# Side-chain changes in a minibinder against glyoxalase

The target is a glyoxalase from Actinomycetes. Its binding site combines an exposed β-strand edge, neighbouring aromatic and charged side chains, and a loop bearing a tryptophan.

Target sequence: MDPNKQYPPASVVPGLQSRKAAQLIEYLTGTVGFTEHARFEEHGVVLHAELLWPEGGMVMVSSHAEGTLWAREPGSAQLNVYTHDPDALYARLKAADASIIRDLQDTDYGDRGFAINDPDGNLWAFGMYRGQPLPGANGTEVQDINFEGHA

The starting design is a 91-residue minibinder that pairs its second strand with the target's strand edge and rests its helix alongside.

Starting sequence: SSLNPGASVTEEMPAGSVKEDRTIIFSETKDGKKITYEAKLKLLSEGDDGTVLITLTVISNESGKELTQEELDEALERFYSFLQLIAAFQR

The two are predicted to dock like this:
Amino acid sequence: MDPNKQYPPASVVPGLQSRKAAQLIEYLTGTVGFTEHARFEEHGVVLHAELLWPEGGMVMVSSHAEGTLWAREPGSAQLNVYTHDPDALYARLKAADASIIRDLQDTDYGDRGFAINDPDGNLWAFGMYRGQPLPGANGTEVQDINFEGHA
Amino acid sequence: SSLNPGASVTEEMPAGSVKEDRTIIFSETKDGKKITYEAKLKLLSEGDDGTVLITLTVISNESGKELTQEELDEALERFYSFLQLIAAFQR
């Protein structure tokens, strides 16, 4: 990874539905290393939770409910998570008996990473690859993009 | 050392968003500490257009710690945003 390059912003927030949301959240926070930012529940059912990745980004978790417009079958997601230190993360997850499905290895494009399953069967890839770099700023004039009225 | 009695607000919510009294537990992590709140929604009335009037009460469950008014106001804002989110999901 070239520390002087700009990369795409991570403003897209995945939503995961689970039939065992409390177990999924415990795994993602207690084993994987997300931090629970917020959690809403009623009678022991997780209505909504927000989990932050220490290096930036968030995922949302909710209990699966059939018969709504929003229903999506749990377990089919593949998520890519950036870490600047995949070796330390891998060592910690291996020690915690995470379900590693791809061992830590170098990639053909010079990055390094590994992959795990979560309790619902979603695939989580951790590594240093975070997309191709954005076009250089020296090739584009800085344009004042005003977000006033919004922030 | 007693539970903070919390803050209450009366709000107008979209039709269908609240159909009965509810108690929702929500929590947040600040500075590595988990703070848990109990939010009680009381349905007061339903308008002619289906709009509902509710009372939202937030009661802190953090033992032995009294929350400032600013902290309670922030919790109410966060919970109100959550209610709007679930109202959208129920349509």

All structures and effects on binding here are computational predictions, not measurements. Each candidate is compared with the parent sequence, meaning the best design so far. Residues belong to the binder unless labelled as the target's.

## F89Q

F89, near the end of the helix, lies against target W70. Would the F89Q candidate be predicted to bind more weakly than the parent sequence, or more strongly?

Result: Much more strongly, most likely, and it becomes the parent sequence. Q89 still rests on target W70. A polar side chain may suit this spot better, though the contact alone does not explain the gain.

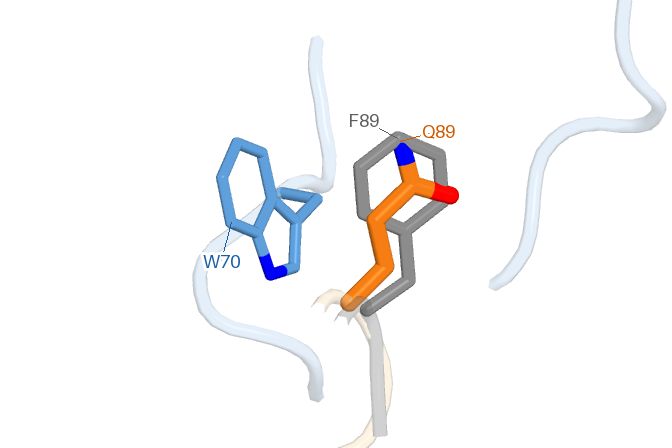
F89Q beside target W70, with the old side chain in gray, the new one in orange and target residues in blue. Throughout, dashed lines are the polar contacts of just the one model drawn; the text goes by what most predictions agree on, which may be fewer bonds.

## K34E

K34, on the third strand, forms a salt bridge with target E36 and sits near target R39. In the model, does K34E tighten or loosen the complex?

Result: It loosens the modelled complex, so K34 stays. The salt bridge gives way to two neighbouring negative charges, which probably repel.

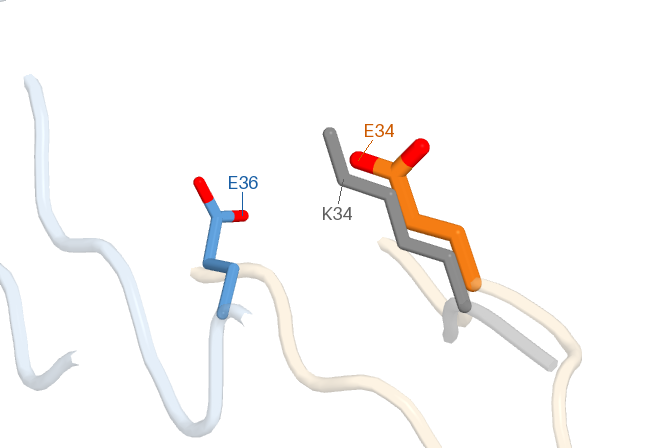
K34E with target E36.

## Q89L

Q89 leans on target W70. Does Q89L weaken predicted binding?

Result: Yes, it does, and Q89 is kept. Leucine also contacts target W70, which suggests that a hydrophobic partner for the ring is not all this position needs.

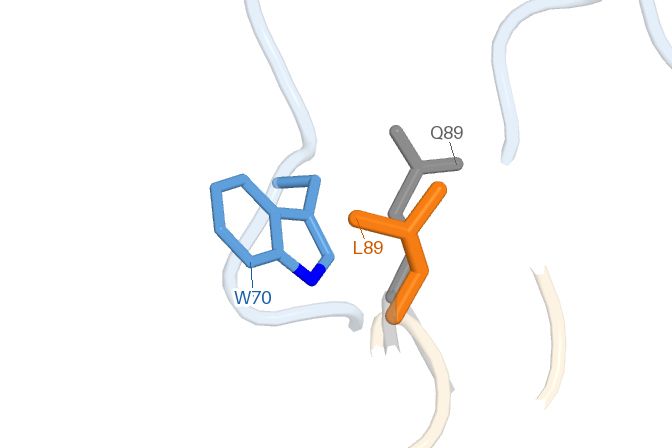
Q89L next to target W70.

## I25R

I25, on the second strand, shares a backbone hydrogen bond with target E41. How would I25R change the computed interaction?

Result: It would be expected to weaken it, so I25 remains. The backbone bond persists and F26 gains contact with target A38, but I24 loses target E42. Arginine may subtly shift the strand.

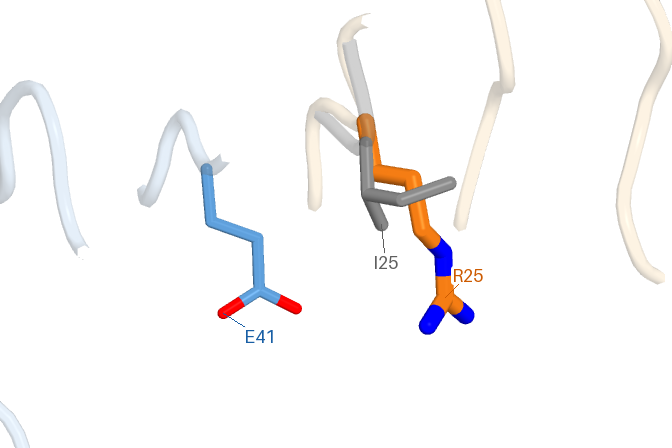
I25R alongside target E41.

## F26W

F26, on the same strand, sits against target F40. Does F26W make the binder bind better in the model?

Result: No, predicted binding stays about the same, and F26 is retained. Tryptophan still meets target F40, while I24 loses target E42. The larger ring seems tolerated without adding anything.

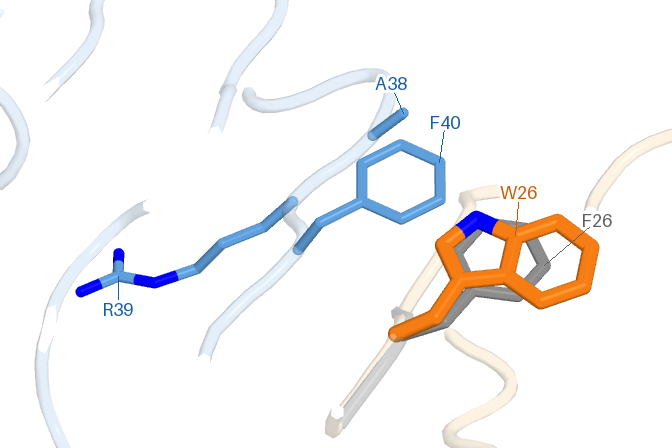
F26W with target A38, R39 and F40.

## R22N

R22, on the second strand, makes a salt bridge with target E42. Would R22N be worth keeping for binding purposes?

Result: No, predicted binding declines. Asparagine hydrogen-bonds to target E42, probably a poor substitute for the charge pair. I24 and F82 also lose contact with target L47, although I86 gains it.

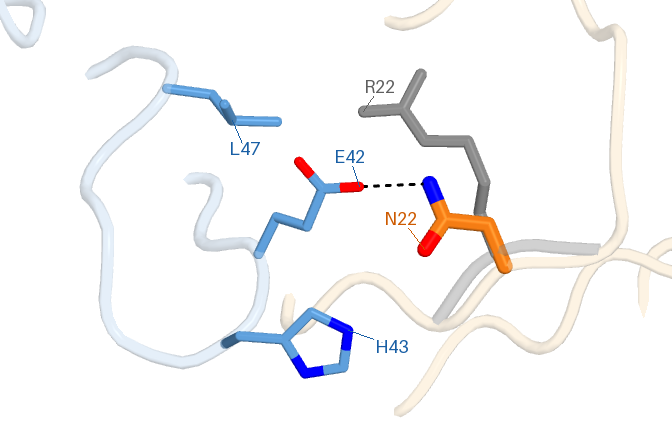
R22N with target E42, H43 and L47.

## F79M

F79, in the helix, presses against target F40. Would the F79M candidate be expected to bind more weakly than the parent sequence, or more strongly?

Result: More weakly, most likely, so F79 stays. Methionine only grazes target F40, and I24 loses target E42. A flexible chain apparently cannot replace the contact between rings.

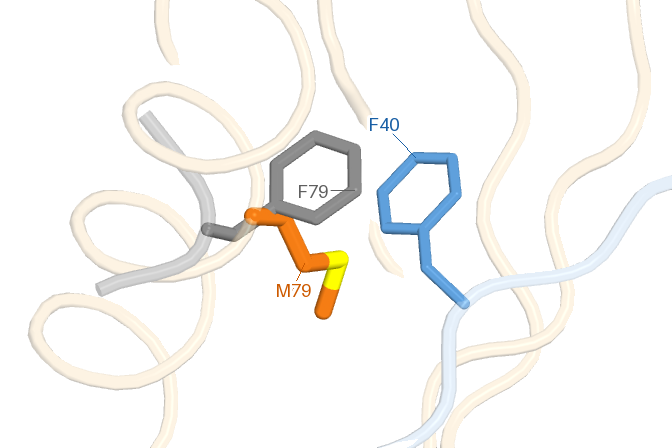
F79M beside target F40.

## E28Q

E28, on the second strand, only brushes target H37 and A38. Does E28Q tighten or loosen the modelled complex?

Result: It is predicted to loosen it, and the change is dropped. Glutamine makes the same faint contacts, so these do not explain the decline.

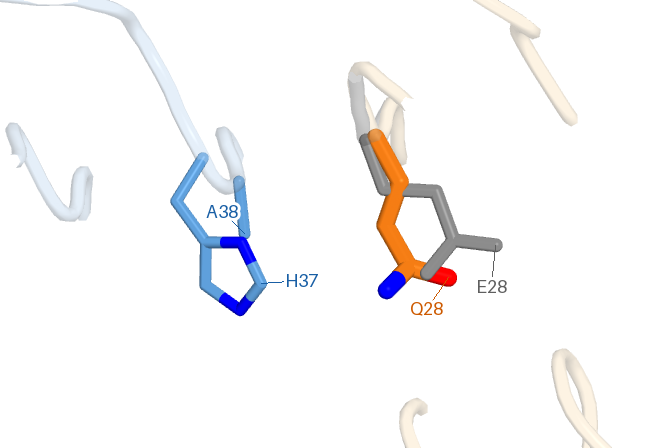
E28Q near target H37 and A38.

## K34R

K34 pairs with target E36, close to the positive charge of target R39. Does K34R weaken binding in the model?

Result: Yes, predicted binding falls, so lysine stays. Arginine keeps the salt bridge and remains near target R39. Charge alone seems insufficient, and the bulkier group may fit less well beside the target's arginine.

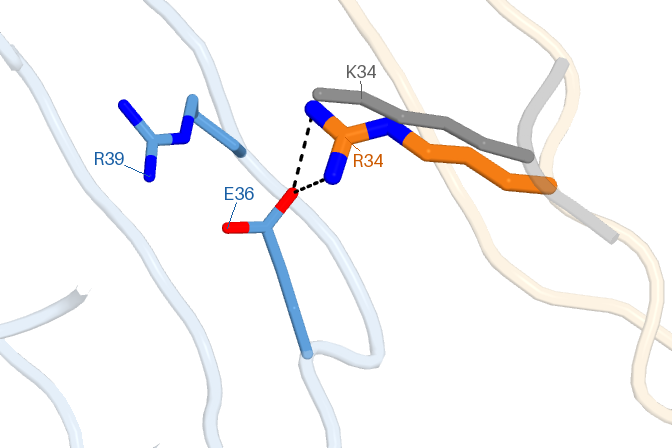
K34R with target E36 and R39.

## A88G

In the parent sequence, helix residue A88 has only marginal contact with target W70. How would A88G change the interaction?

Result: It is predicted to weaken it, and A88 is kept. The marginal contact is unchanged, so the cost may come from glycine's tendency to destabilize helices.

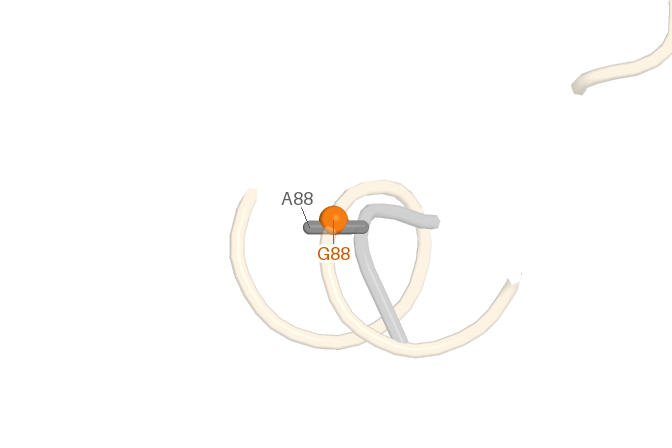
A88G, with no target residue close enough to be drawn.

## Q89I

Q89 rests against the ring of target W70. Does Q89I improve predicted binding?

Result: No, the candidate binds worse in the model, and Q89 remains. Isoleucine reaches target W70 too. With phenylalanine, leucine and isoleucine all behind glutamine, polarity is a plausible advantage here.

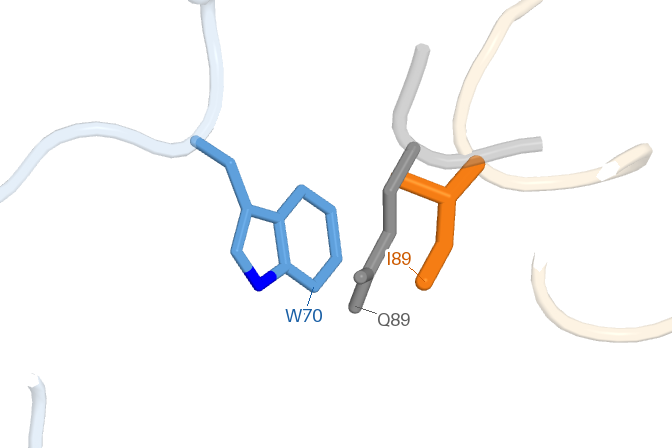
Q89I beside target W70.

## S27P

S27 joins the second strand to target R39 through a backbone hydrogen bond. If S27P were adopted, would it be worth keeping?

Result: No, predicted binding declines sharply, and the binder can no longer be placed reliably on the target. Proline lacks a backbone amide hydrogen and distorts strands, so it probably breaks the pairing.

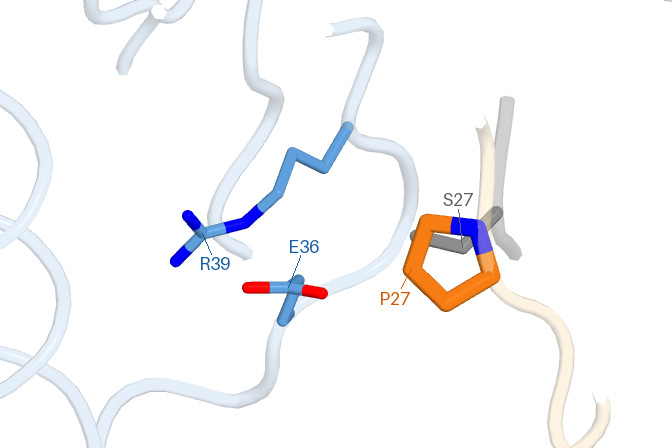
S27P with target E36 and R39.

## F79L

The ring of F79 meets that of target F40. Would the F79L candidate be predicted to bind more weakly than the parent sequence, or more strongly?

Result: More weakly, most likely, so it is set aside. Like methionine, leucine scarcely reaches target F40, and I24 again loses target E42. Both changes point to a preference for an aromatic ring.

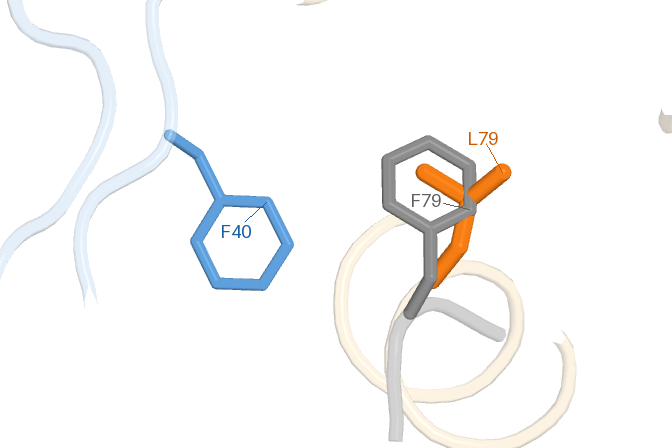
F79L next to target F40.

## K34D

K34 offers its positive charge to target E36, with target R39 nearby. In the model, does K34D tighten or loosen the complex?

Result: It greatly loosens the modelled complex, and K34 stays. Aspartate makes no lasting target contact, and T29 loses its hydrogen bonds to the backbone of target E36 and H37. This end of the strand pairing may fray, which could explain a larger cost than with glutamate.

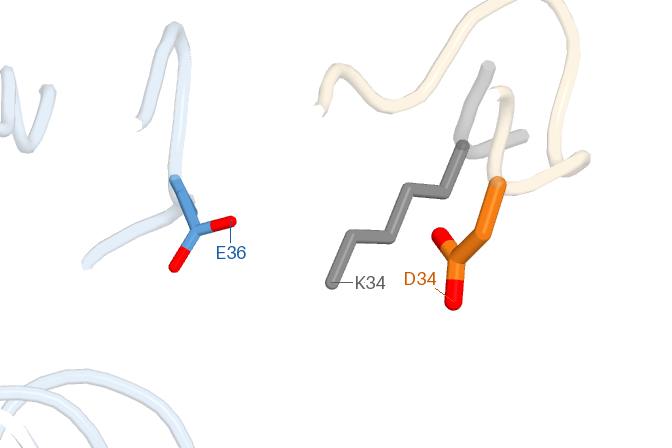
K34D with target E36.

## L85F

In the parent sequence, helix residue L85 just skims target H48. Does L85F weaken predicted binding?

Result: No, it strengthens it in the model, and this candidate becomes the parent sequence. Phenylalanine settles against target H48 and M60, probably filling space that leucine leaves open.

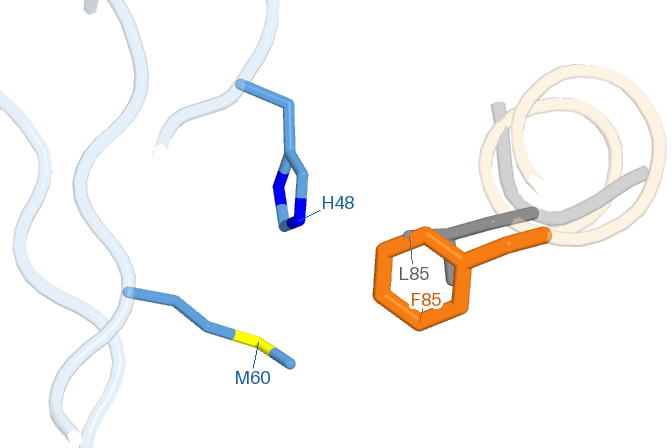
L85F with target H48 and M60.

## A88M

A88 makes only glancing contact with target W70. How would A88M change the interaction?

Result: It likely would not change predicted binding, so A88 is retained. Methionine also just grazes target W70, and its extra length seems to find no use.

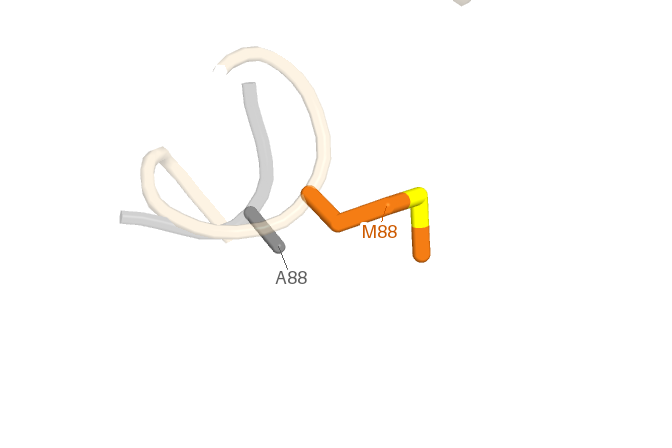
A88M, with no target residue near enough to show.

## I86V

I86, in the helix, has no consistent contact with the target. Does I86V make the binder bind better in the model?

Result: No, it is predicted to bind worse, and I86 stays. Valine contacts target F40 and H48. I24 trades target E42 and L47 for target F40, while F82 trades target L47 for target A38 and E50. The smaller side chain may let the interface slip into a less favorable arrangement despite the new contacts.

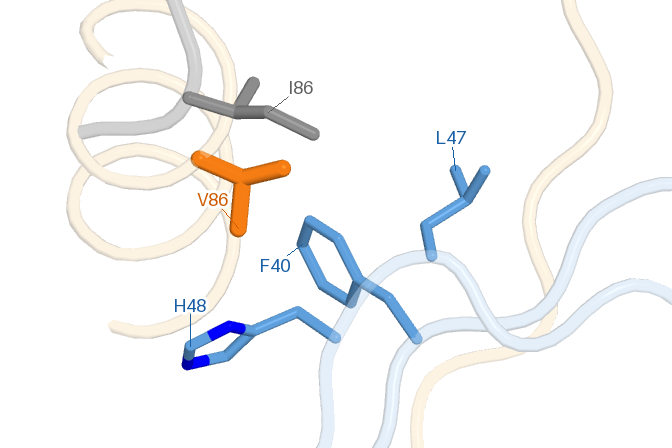
I86V with target F40, L47 and H48.

## T29D

T29, on the second strand, hydrogen-bonds to the backbone of target E36 and pairs its own backbone with that of target H37. Would T29D be worth keeping?

Result: Not especially; predicted binding barely changes, and T29 remains. Aspartate keeps the bond to target H37 and loses the one to target E36, which suggests that the latter contributes little.

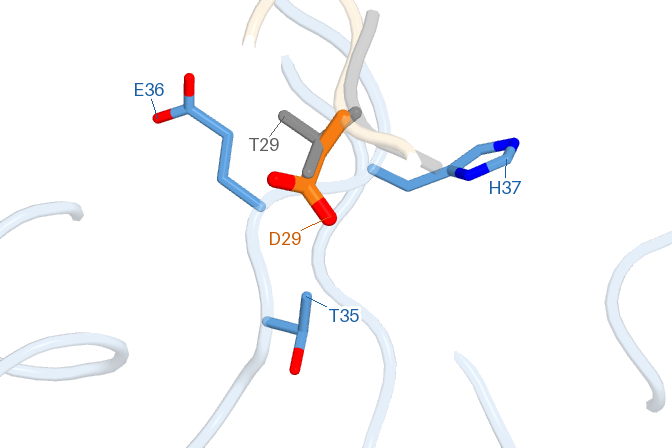
T29D with target T35, E36 and H37.

## What this target wants from a binder

The best design carries F89Q and L85F and is predicted to bind far better than the start, with a confidently modelled interface.

Final sequence: SSLNPGASVTEEMPAGSVKEDRTIIFSETKDGKKITYEAKLKLLSEGDDGTVLITLTVISNESGKELTQEELDEALERFYSFLQFIAAQQR

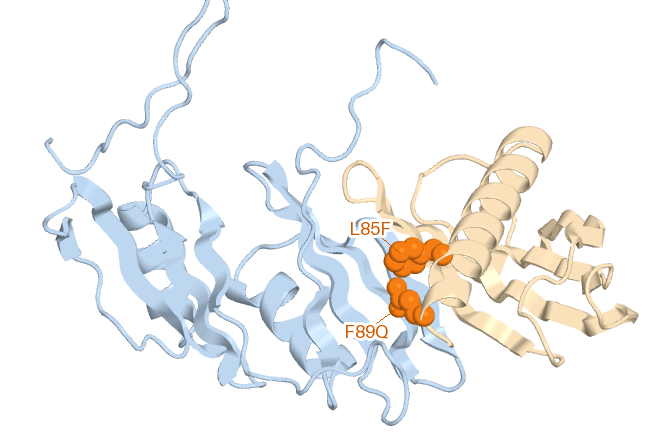
The whole final complex, with the target in pale blue, the binder in pale orange and the side chains that differ from the start as orange spheres.

The predictions favor an unbroken strand pairing, with the backbones of I25, S27 and T29 bonded to target E41, R39 and H37. Salt bridges flank it, from R22 to target E42 and from K34 to target E36, where lysine does better than arginine.

They also favor aromatic side chains over the adjoining surface. F26 and F79 meet target F40, and F85 covers target H48 and M60. F82, which no candidate changes, contacts target F40, L47 and H48. Beside target W70, glutamine at position 89 beats every hydrophobic residue tried.

The predictions disfavor proline in the paired strand at 27, negative charge at 34, non-aromatic replacements at 79 and glycine at 88. I25, E28 and I86 also do better than their tested replacements, despite little side-chain contact with the target. F26W, A88M and T29D are tolerated but bring no predicted gain.